# Antibody Fv substitutions against a Peptostreptococcus helix-turn-helix protein

The target was a helix-turn-helix domain-containing protein from Peptostreptococcus.

Target sequence: MLLNMKIARVKKNYTQIRLAEVTGISVPTIQRLEAGTADYTKTQYATLLNIASALDLTVDQLVQKEGD

Starting Fv: VH: QVQLKESGPGLVAPSQSLSITCTVSGFSSTRYRDHWVRQPPGKGLEWLGVIGSSGYKEYNSALMSRVSISKDNSKSQVFLKMKSLQTDDTAMYYCARIVFYDDDSPLQLHYWGQGTSVTVSS VL: QAVVTQESALTTSPGETVTLTCRSSTGAVAEIYLANWVQEKPDHLFTGLIGGIDGRAPGVPARFSGSLIGDKAALTITGAQTEDEAIYFCALIRGAPWVFGGGTKLTVL

Predicted starting complex, target first:
């Protein structure tokens, strides 16, 4: 669902587990955000910025959905 | 009571290696990151690297050829090793811990040790 | 590689509001970096104040607040106290590496 998050993660050769390690965020939370089953608009900005920074994205780039 | 305590050699000759131990007590959390930071005399802080509870590691890229971080969970200890020391490696060396209580926990170096002084001198 | 810049020194008075800033040479903090604030008091006493952007550590007085101002991270002390005289370091984080600023010496007279 957050396609740009997935693309950036894969480009860095990160598994979801590795991204969780880099950010300190739990694996299930990374999985739910990427799949779109967690509502990113209810996620704290600092948490989104943590993930985006780890992927060399801005928050706006991170949350771009498939077909946006 | 959460405590971190560094223990190191005090004085090291140039070109030799440094080993510092950080002993951590008073934590109940299973998710954390332990950082090593140094402060040369009269200067600011320099980040050396991090080891996570899972064994995840990252190092300062300028120092990564000389720095190694490891841990012993059974003793609640984290280790910093540096090789090929020079006089400009003289500093106070600190360990500091980030604790993750939940997924909303910020990346924050809340808990610091008192530091250990290392002098590199002939 | 990023350079993190802070004011070298600031002077304030008890009861005044003072703001310390932290910027990166490589971009706007709000878009790229997590910000942290750490206090150093005499005898190498370090305490984390703020993590993320505005996440106050447990036990940190409410007069300390973190924010973004323009392209910078900011630490604001609303109603400074004499015990707030210290050196304040910011760190900016993009991914894994932490980059500290040079520290701001705050004098409270």
């Amino acid at each position: 669902m957050l396609l740009n998050m997935k693309i950036a993660r894969v480009k860095k050769n990160y598994t979801q587990i590795r991204l969780a390690e880099v950010t300190g965020i739990s694996v299930p939370t990374i999985q739910r955000l990427e799949a779109g089953t967690a509502d990113y608009t209810k996620t704290q900005y600092a948490t989104l910025l943590n993930i985006a920074s780890a992927l060399d994205l801005t928050v706006d780039q991170l949350v771009q959905k498939e077909g946006d | 009571q959460v405590q971190l305590k560094e223990s190191g050699p005090g004085l090291v000759a140039p070109s030799q290696s440094l080993s510092i131990t950080c002993t951590v007590s008073g934590f109940s959390s299973t998710r954390y990151r332990d950082h090593w930071v140094r402060q040369p005399p009269g200067k600011g802080l320099e980040w050396l690297g991090v080891i996570g509870s899972s064994g995840y590691k990252e190092y300062n890229s300028a120092l990564m050829s000389r720095v190694s971080i490891s841990k012993d969970n059974s003793k609640s200890q984290v280790f910093l090793k540096m090789k090929s020391l020079q006089t400009d490696d003289t500093a106070m060396y600190y360990c500091a811990r980030i604790v993750f209580y939940d997924d909303d926990s910020p990346l924050q170096l809340h808990y610091w040790g008192q530091g250990t002084s290392v002098t590199v001198s002939s | 590689q990023a350079v993190v810049t802070q004011e070298s020194a600031l002077t304030t008075s008890p009861g005044e509001t003072v703001t310390l800033t932290c910027r990166s040479s490589t971009g706007a903090v709000a878009e790229i970096y997590l910000a942290n604030w750490v206090q150093e008091k005499p005898d190498h006493l370090f305490t984390g104040l703020i993590g993320g952007i505005d996440g106050r550590a447990p036990g940190v007085p409410a007069r300390f607040s973190g924010s973004l101002i323009g392209d910078k991270a900011a630490l604001t002390i609303t109603g400074a106290q004499t015990e707030d005289e210290a050196i304040y370091f910011c760190a900016l984080i993009r991914g894994a590496p932490w980059v500290f600023g040079g520290g701001t010496k705050l004098t409270v007279l």

Nothing here was measured: every structure and outcome came from a predictive model.

## The heavy and light chain contact loops

Trial 1, H:E58V + L:L34K + L:G95L, heavily underperformed the starting design, the initial reference, in silico. (Numbering is sequential within each chain; H: and L: mark the binder's heavy and light chains, and unprefixed residues are the target's.) H:E58 in CDR-H2 had formed a salt bridge with R18, L:L34 in CDR-L1 had rested against L49 and N50, and L:G95 in CDR-L3 had grazed S53 and A54. The variant had no reliable pose, so a lost ion pair and a charge beside nonpolar L49 were only possible causes.

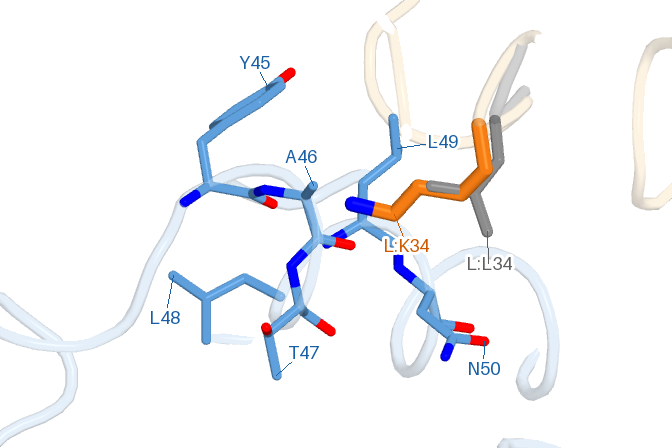
L:L34K overlaid on the reference pose near target Y45 to N50, with the old side chain gray, the new one orange and target residues blue. Only one of the repeated predictions is pictured each time, with dashes for its possible hydrogen bonds; some don't hold up in repeat predictions, and the text doesn't count them.

Trial 2, H:R33E + L:I32P, was far less likely to bind, by the model. H:R33 in CDR-H1 had hydrogen-bonded to the backbone of E21 and V22, and the L:I32 backbone to S53. No dependable complex emerged. Glutamate cannot donate to backbone carbonyls and proline constrains a loop, so either could have been responsible.

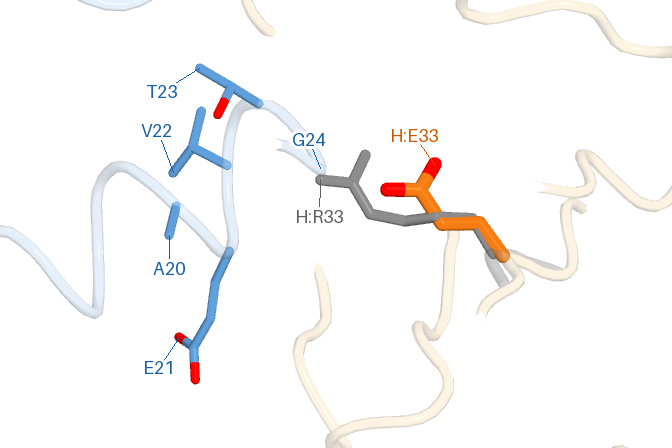
H:R33E overlaid on the reference pose beside target A20 to G24.

In trial 3, H:F100I + L:L34A underperformed in silico. H:F100 in CDR-H3 had lain over G24, where the absence of a side chain lets a ring approach the backbone. Shrinking it and the leucine on L49 plausibly reduced packing, though the new pose was too uncertain to tell.

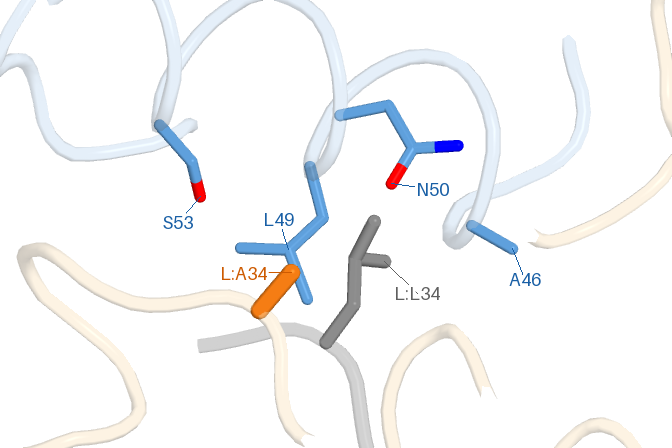
L:L34A with target A46, L49, N50 and S53.

Trial 4 combined H:Y56K + H:E58L + H:D103L and underperformed badly in silico. It removed the tyrosine covering R18, E21 and V22, the R18 salt bridge, and the aspartate hydrogen-bonded to S26 and T29. Leucine can replace neither polar interaction, and the model could not place the variant reliably.

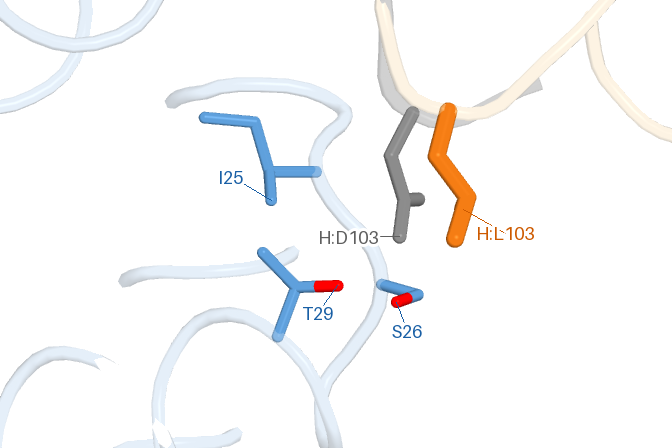
H:D103L overlaid on the reference pose with target I25, S26 and T29.

By the model, H:D103N + L:L34F in trial 5 made binding much less likely. Asparagine removed the charge facing S26 and T29, while phenylalanine added bulk where leucine had met L49 and N50. No trustworthy pose showed which mattered.

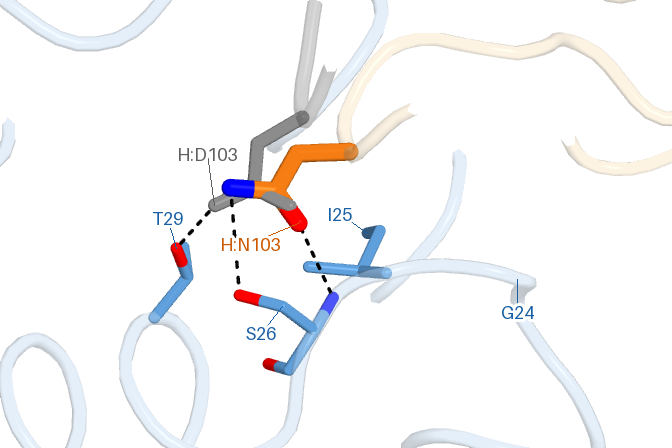
H:D103N with target G24, I25, S26 and T29.

Trial 6, H:R31Y + H:D104W, underperformed in silico. H:R31 had hydrogen-bonded to the G24 backbone, and H:D104 had leaned on Q44. Large aromatics may have suited these target loops poorly, but their contacts were unresolved. The starting design remained the reference.

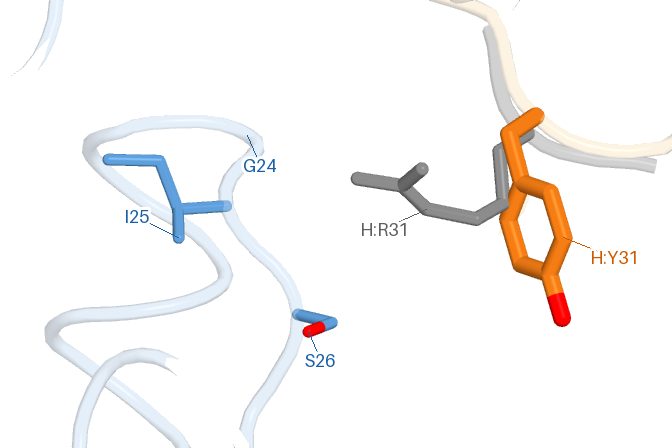
H:R31Y overlaid on the reference pose near target G24, I25 and S26.

## Around target R18 to G24, and CDR-L1

Trial 7, H:G52F + H:Y56G + L:E31Q, outperformed the reference in silico and replaced it. In CDR-H2, H:G52 had made no stable contact; H:F52 now covered R18, E21 and V22, as H:Y56 had, while H:G56 only brushed R18. The ring may have fitted that helix better from its new position, although no substitution was isolated. L:Q31 kept the glutamate's faint contacts with L49 and T58, but not L57 and V59. Packing of H:D103 on T29 and H:D104 on Q44 was lost.

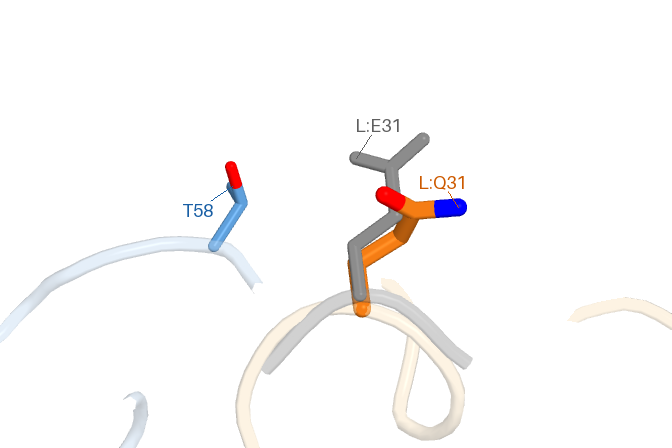
L:E31Q with target T58.

With H:F100N + L:Y33R + L:G52D, trial 8 was less likely to bind, by the model. H:N100 still lay against G24, L:R33 skimmed L49 as the tyrosine had, and L:D52 in CDR-L2 grazed N50 as well as A46. H:D103 gained packing on I25. These contacts did not explain the decline.

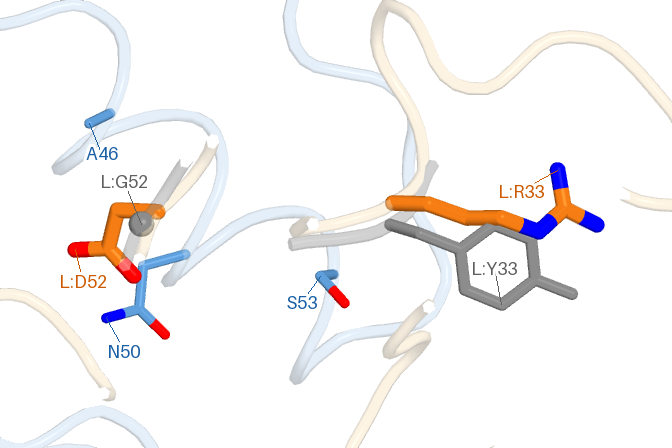
L:Y33R + L:G52D with target A46, N50 and S53.

Trial 9, H:R33Q + L:I32G, was more likely to bind, by the model, and became the reference. Glutamine preserved the hydrogen bonds to the E21 and V22 backbone, suggesting that a neutral donor was enough. L:I32 had by then only grazed L49 and S53, whereas the glycine backbone hydrogen-bonded to S53, perhaps because a smaller residue let the loop settle closer. Elsewhere, H:E58 traded its R18 salt bridge for a hydrogen bond to Y14, H:F100 reached T23, and H:D103 packed against I25.

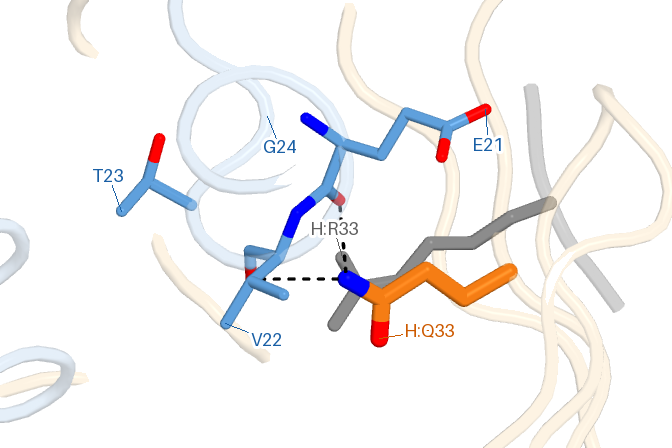
H:R33Q with target E21 to G24.

## CDR-H3 and the target loops

In trial 10, H:Y101P + H:P106G underperformed in silico. Neither original residue had held a stable target contact, and afterwards only H:G106 brushed N50. The H:D104 hydrogen bond to T47 and the L:I53 packing on Y45 disappeared. Moving a proline and adding a glycine may have altered the loop's shape or rigidity.

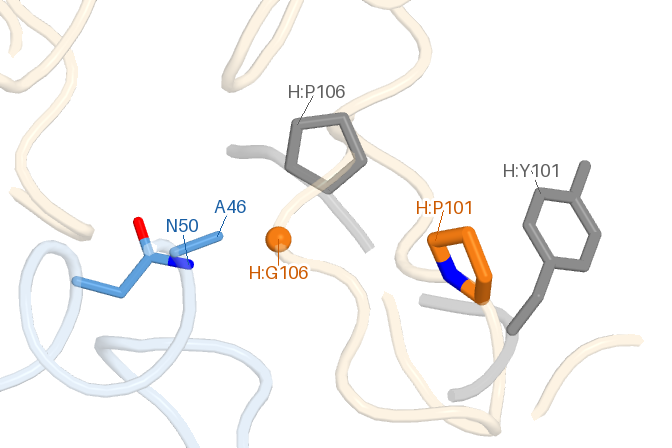
H:Y101P + H:P106G with target A46 and N50.

The model rated trial 11, H:D103S + H:S105K + L:G95T, less likely to bind. H:D103 had packed against I25 and hydrogen-bonded to T29 and the S26 backbone; the shorter serine kept none of this, a plausible cause. H:K105 grazed T23 as well as N50, and L:T95 leaned on D56 in place of glycine's backbone hydrogen bond with S53. H:D104 also lost its bond to T47.

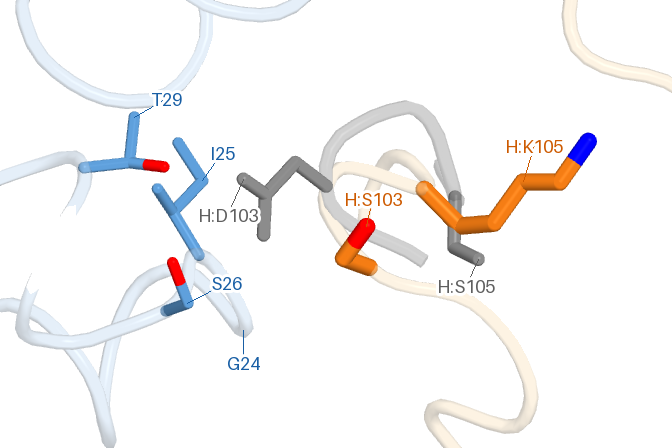
H:D103S + H:S105K with target G24, I25, S26 and T29.

## The light chain along target Y45 to D56

Trial 12, L:A30G + L:G55N, performed about like the reference in silico and was not kept. Neither position had held a stable contact in the reference. The L:G30 backbone gained a hydrogen bond to Y45, possibly offset by L:I53 losing its packing there, while L:N55 stayed unengaged.

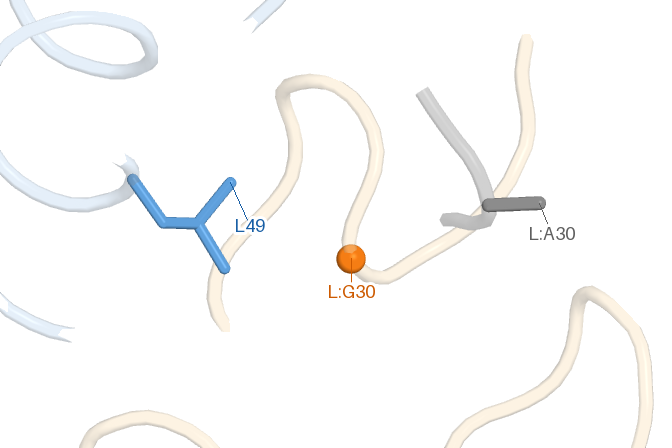
L:A30G near target L49, with the earlier binder overlaid on the new pose.

Trial 13, H:F100I + L:I53Y + L:G95D, was about as likely to bind, by the model, so the reference stood. H:I100 kept G24 but lost T23, and L:Y53 added A46 to its packing on Y45 and L49. L:D95 retained the backbone bond with S53 and formed a salt bridge with K12, but pressed against the like-charged D56. R18 gained a hydrogen bond from the H:K57 backbone and a salt bridge with H:E58, while H:D103 left I25. Gains and losses may have cancelled.

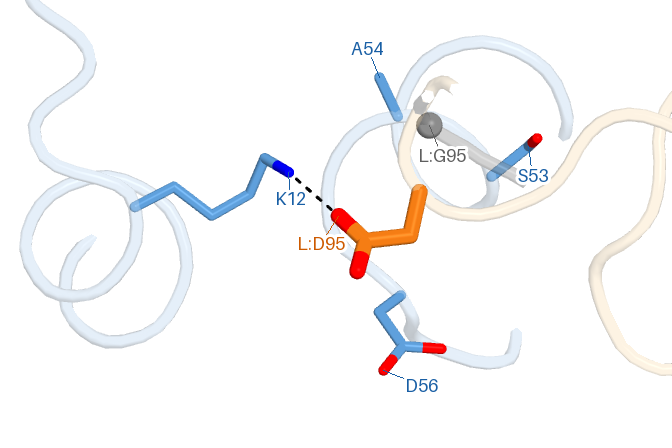
L:G95D with target K12, S53, A54 and D56.

H:S53K + L:I53N, in trial 14, made little difference in silico and was not carried forward. H:K53 lightly touched E21, where serine had made no lasting contact. L:N53 gave up isoleucine's packing on Y45 and L49 and only skimmed L49, suggesting that this packing was dispensable.

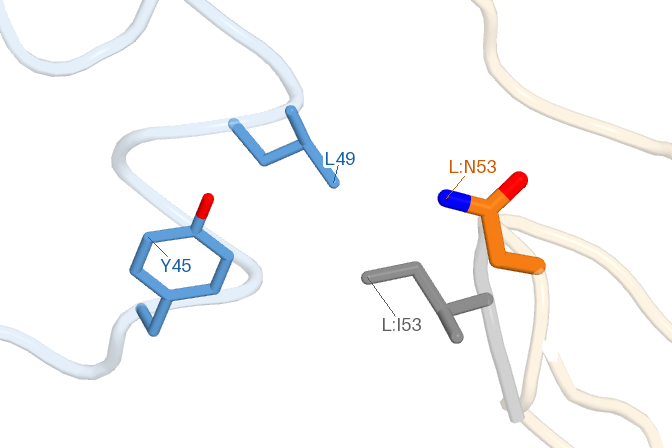
L:I53N with target Y45 and L49.

Trial 15, H:S53K + L:G32S, outperformed the reference in silico and was kept. H:K53 again only grazed E21, while L:S32 retained the backbone hydrogen bond to S53 and added packing against it. The H:S105 backbone bonded to N50, and H:L107 settled against T23 and N50. Contacts of H:D104 with T47, L:L34 with N50 and L:I53 with Y45 were lost. Comparison with trial 14 pointed toward the serine, but L:I53N could have masked a benefit from the lysine there.

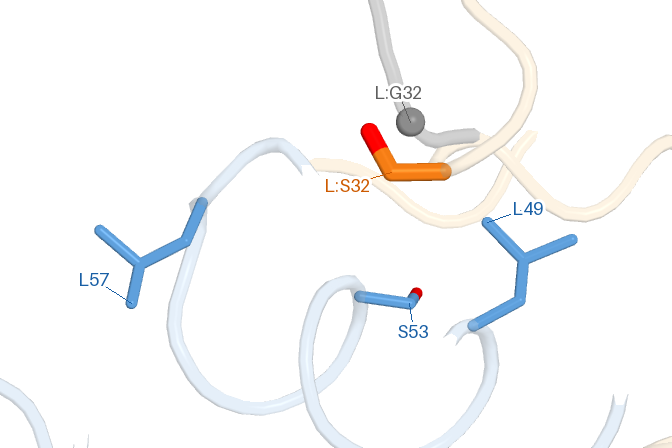
L:G32S with target L49, S53 and L57.

## The whole interface

The trial 15 design was the best overall and, by the model, far more likely to bind than the start. It carried H:R33Q + H:G52F + H:S53K + H:Y56G + L:E31Q + L:I32S, and its interface was predicted with confidence.

Final Fv: VH: QVQLKESGPGLVAPSQSLSITCTVSGFSSTRYQDHWVRQPPGKGLEWLGVIFKSGGKEYNSALMSRVSISKDNSKSQVFLKMKSLQTDDTAMYYCARIVFYDDDSPLQLHYWGQGTSVTVSS VL: QAVVTQESALTTSPGETVTLTCRSSTGAVAQSYLANWVQEKPDHLFTGLIGGIDGRAPGVPARFSGSLIGDKAALTITGAQTEDEAIYFCALIRGAPWVFGGGTKLTVL

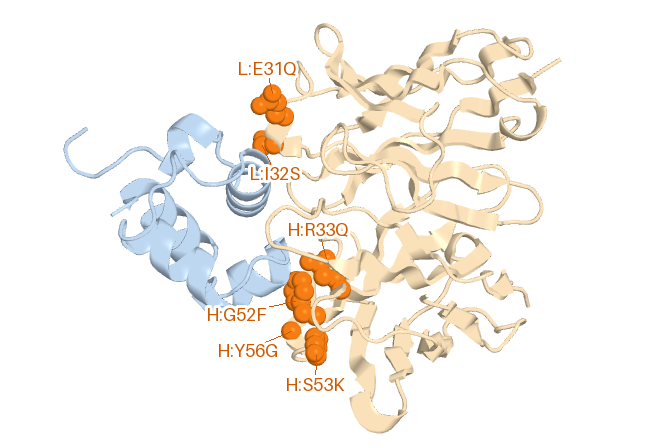
The final complex, with the target pale blue, the binder pale orange and side chains differing from the start as orange spheres.

On the heavy chain, the predictions favored hydrogen-bond donors for the target backbone, H:R31 at G24 and H:Q33 at E21 and V22. They also favored an aromatic H:F52, paired with H:G56, over R18, E21 and V22, flanked by polar H:S54 on E21 and H:E58 on Y14. In CDR-H3, hydrophobic H:F100 and H:L107 covered T23, G24 and N50, and H:D103 engaged I25, S26, T29 and T47. On the light chain, they favored L:Q31 against Y45 and L49, a small residue at L:32 beside S53, and L:L34 on L49 and S53.

Every variant that replaced H:D103, H:E58 or L:L34 underperformed in silico, as did those with an acid at H:33 or a new proline in CDR-L1 or CDR-H3. The predictions favored avoiding these changes, although each was tested only alongside other substitutions.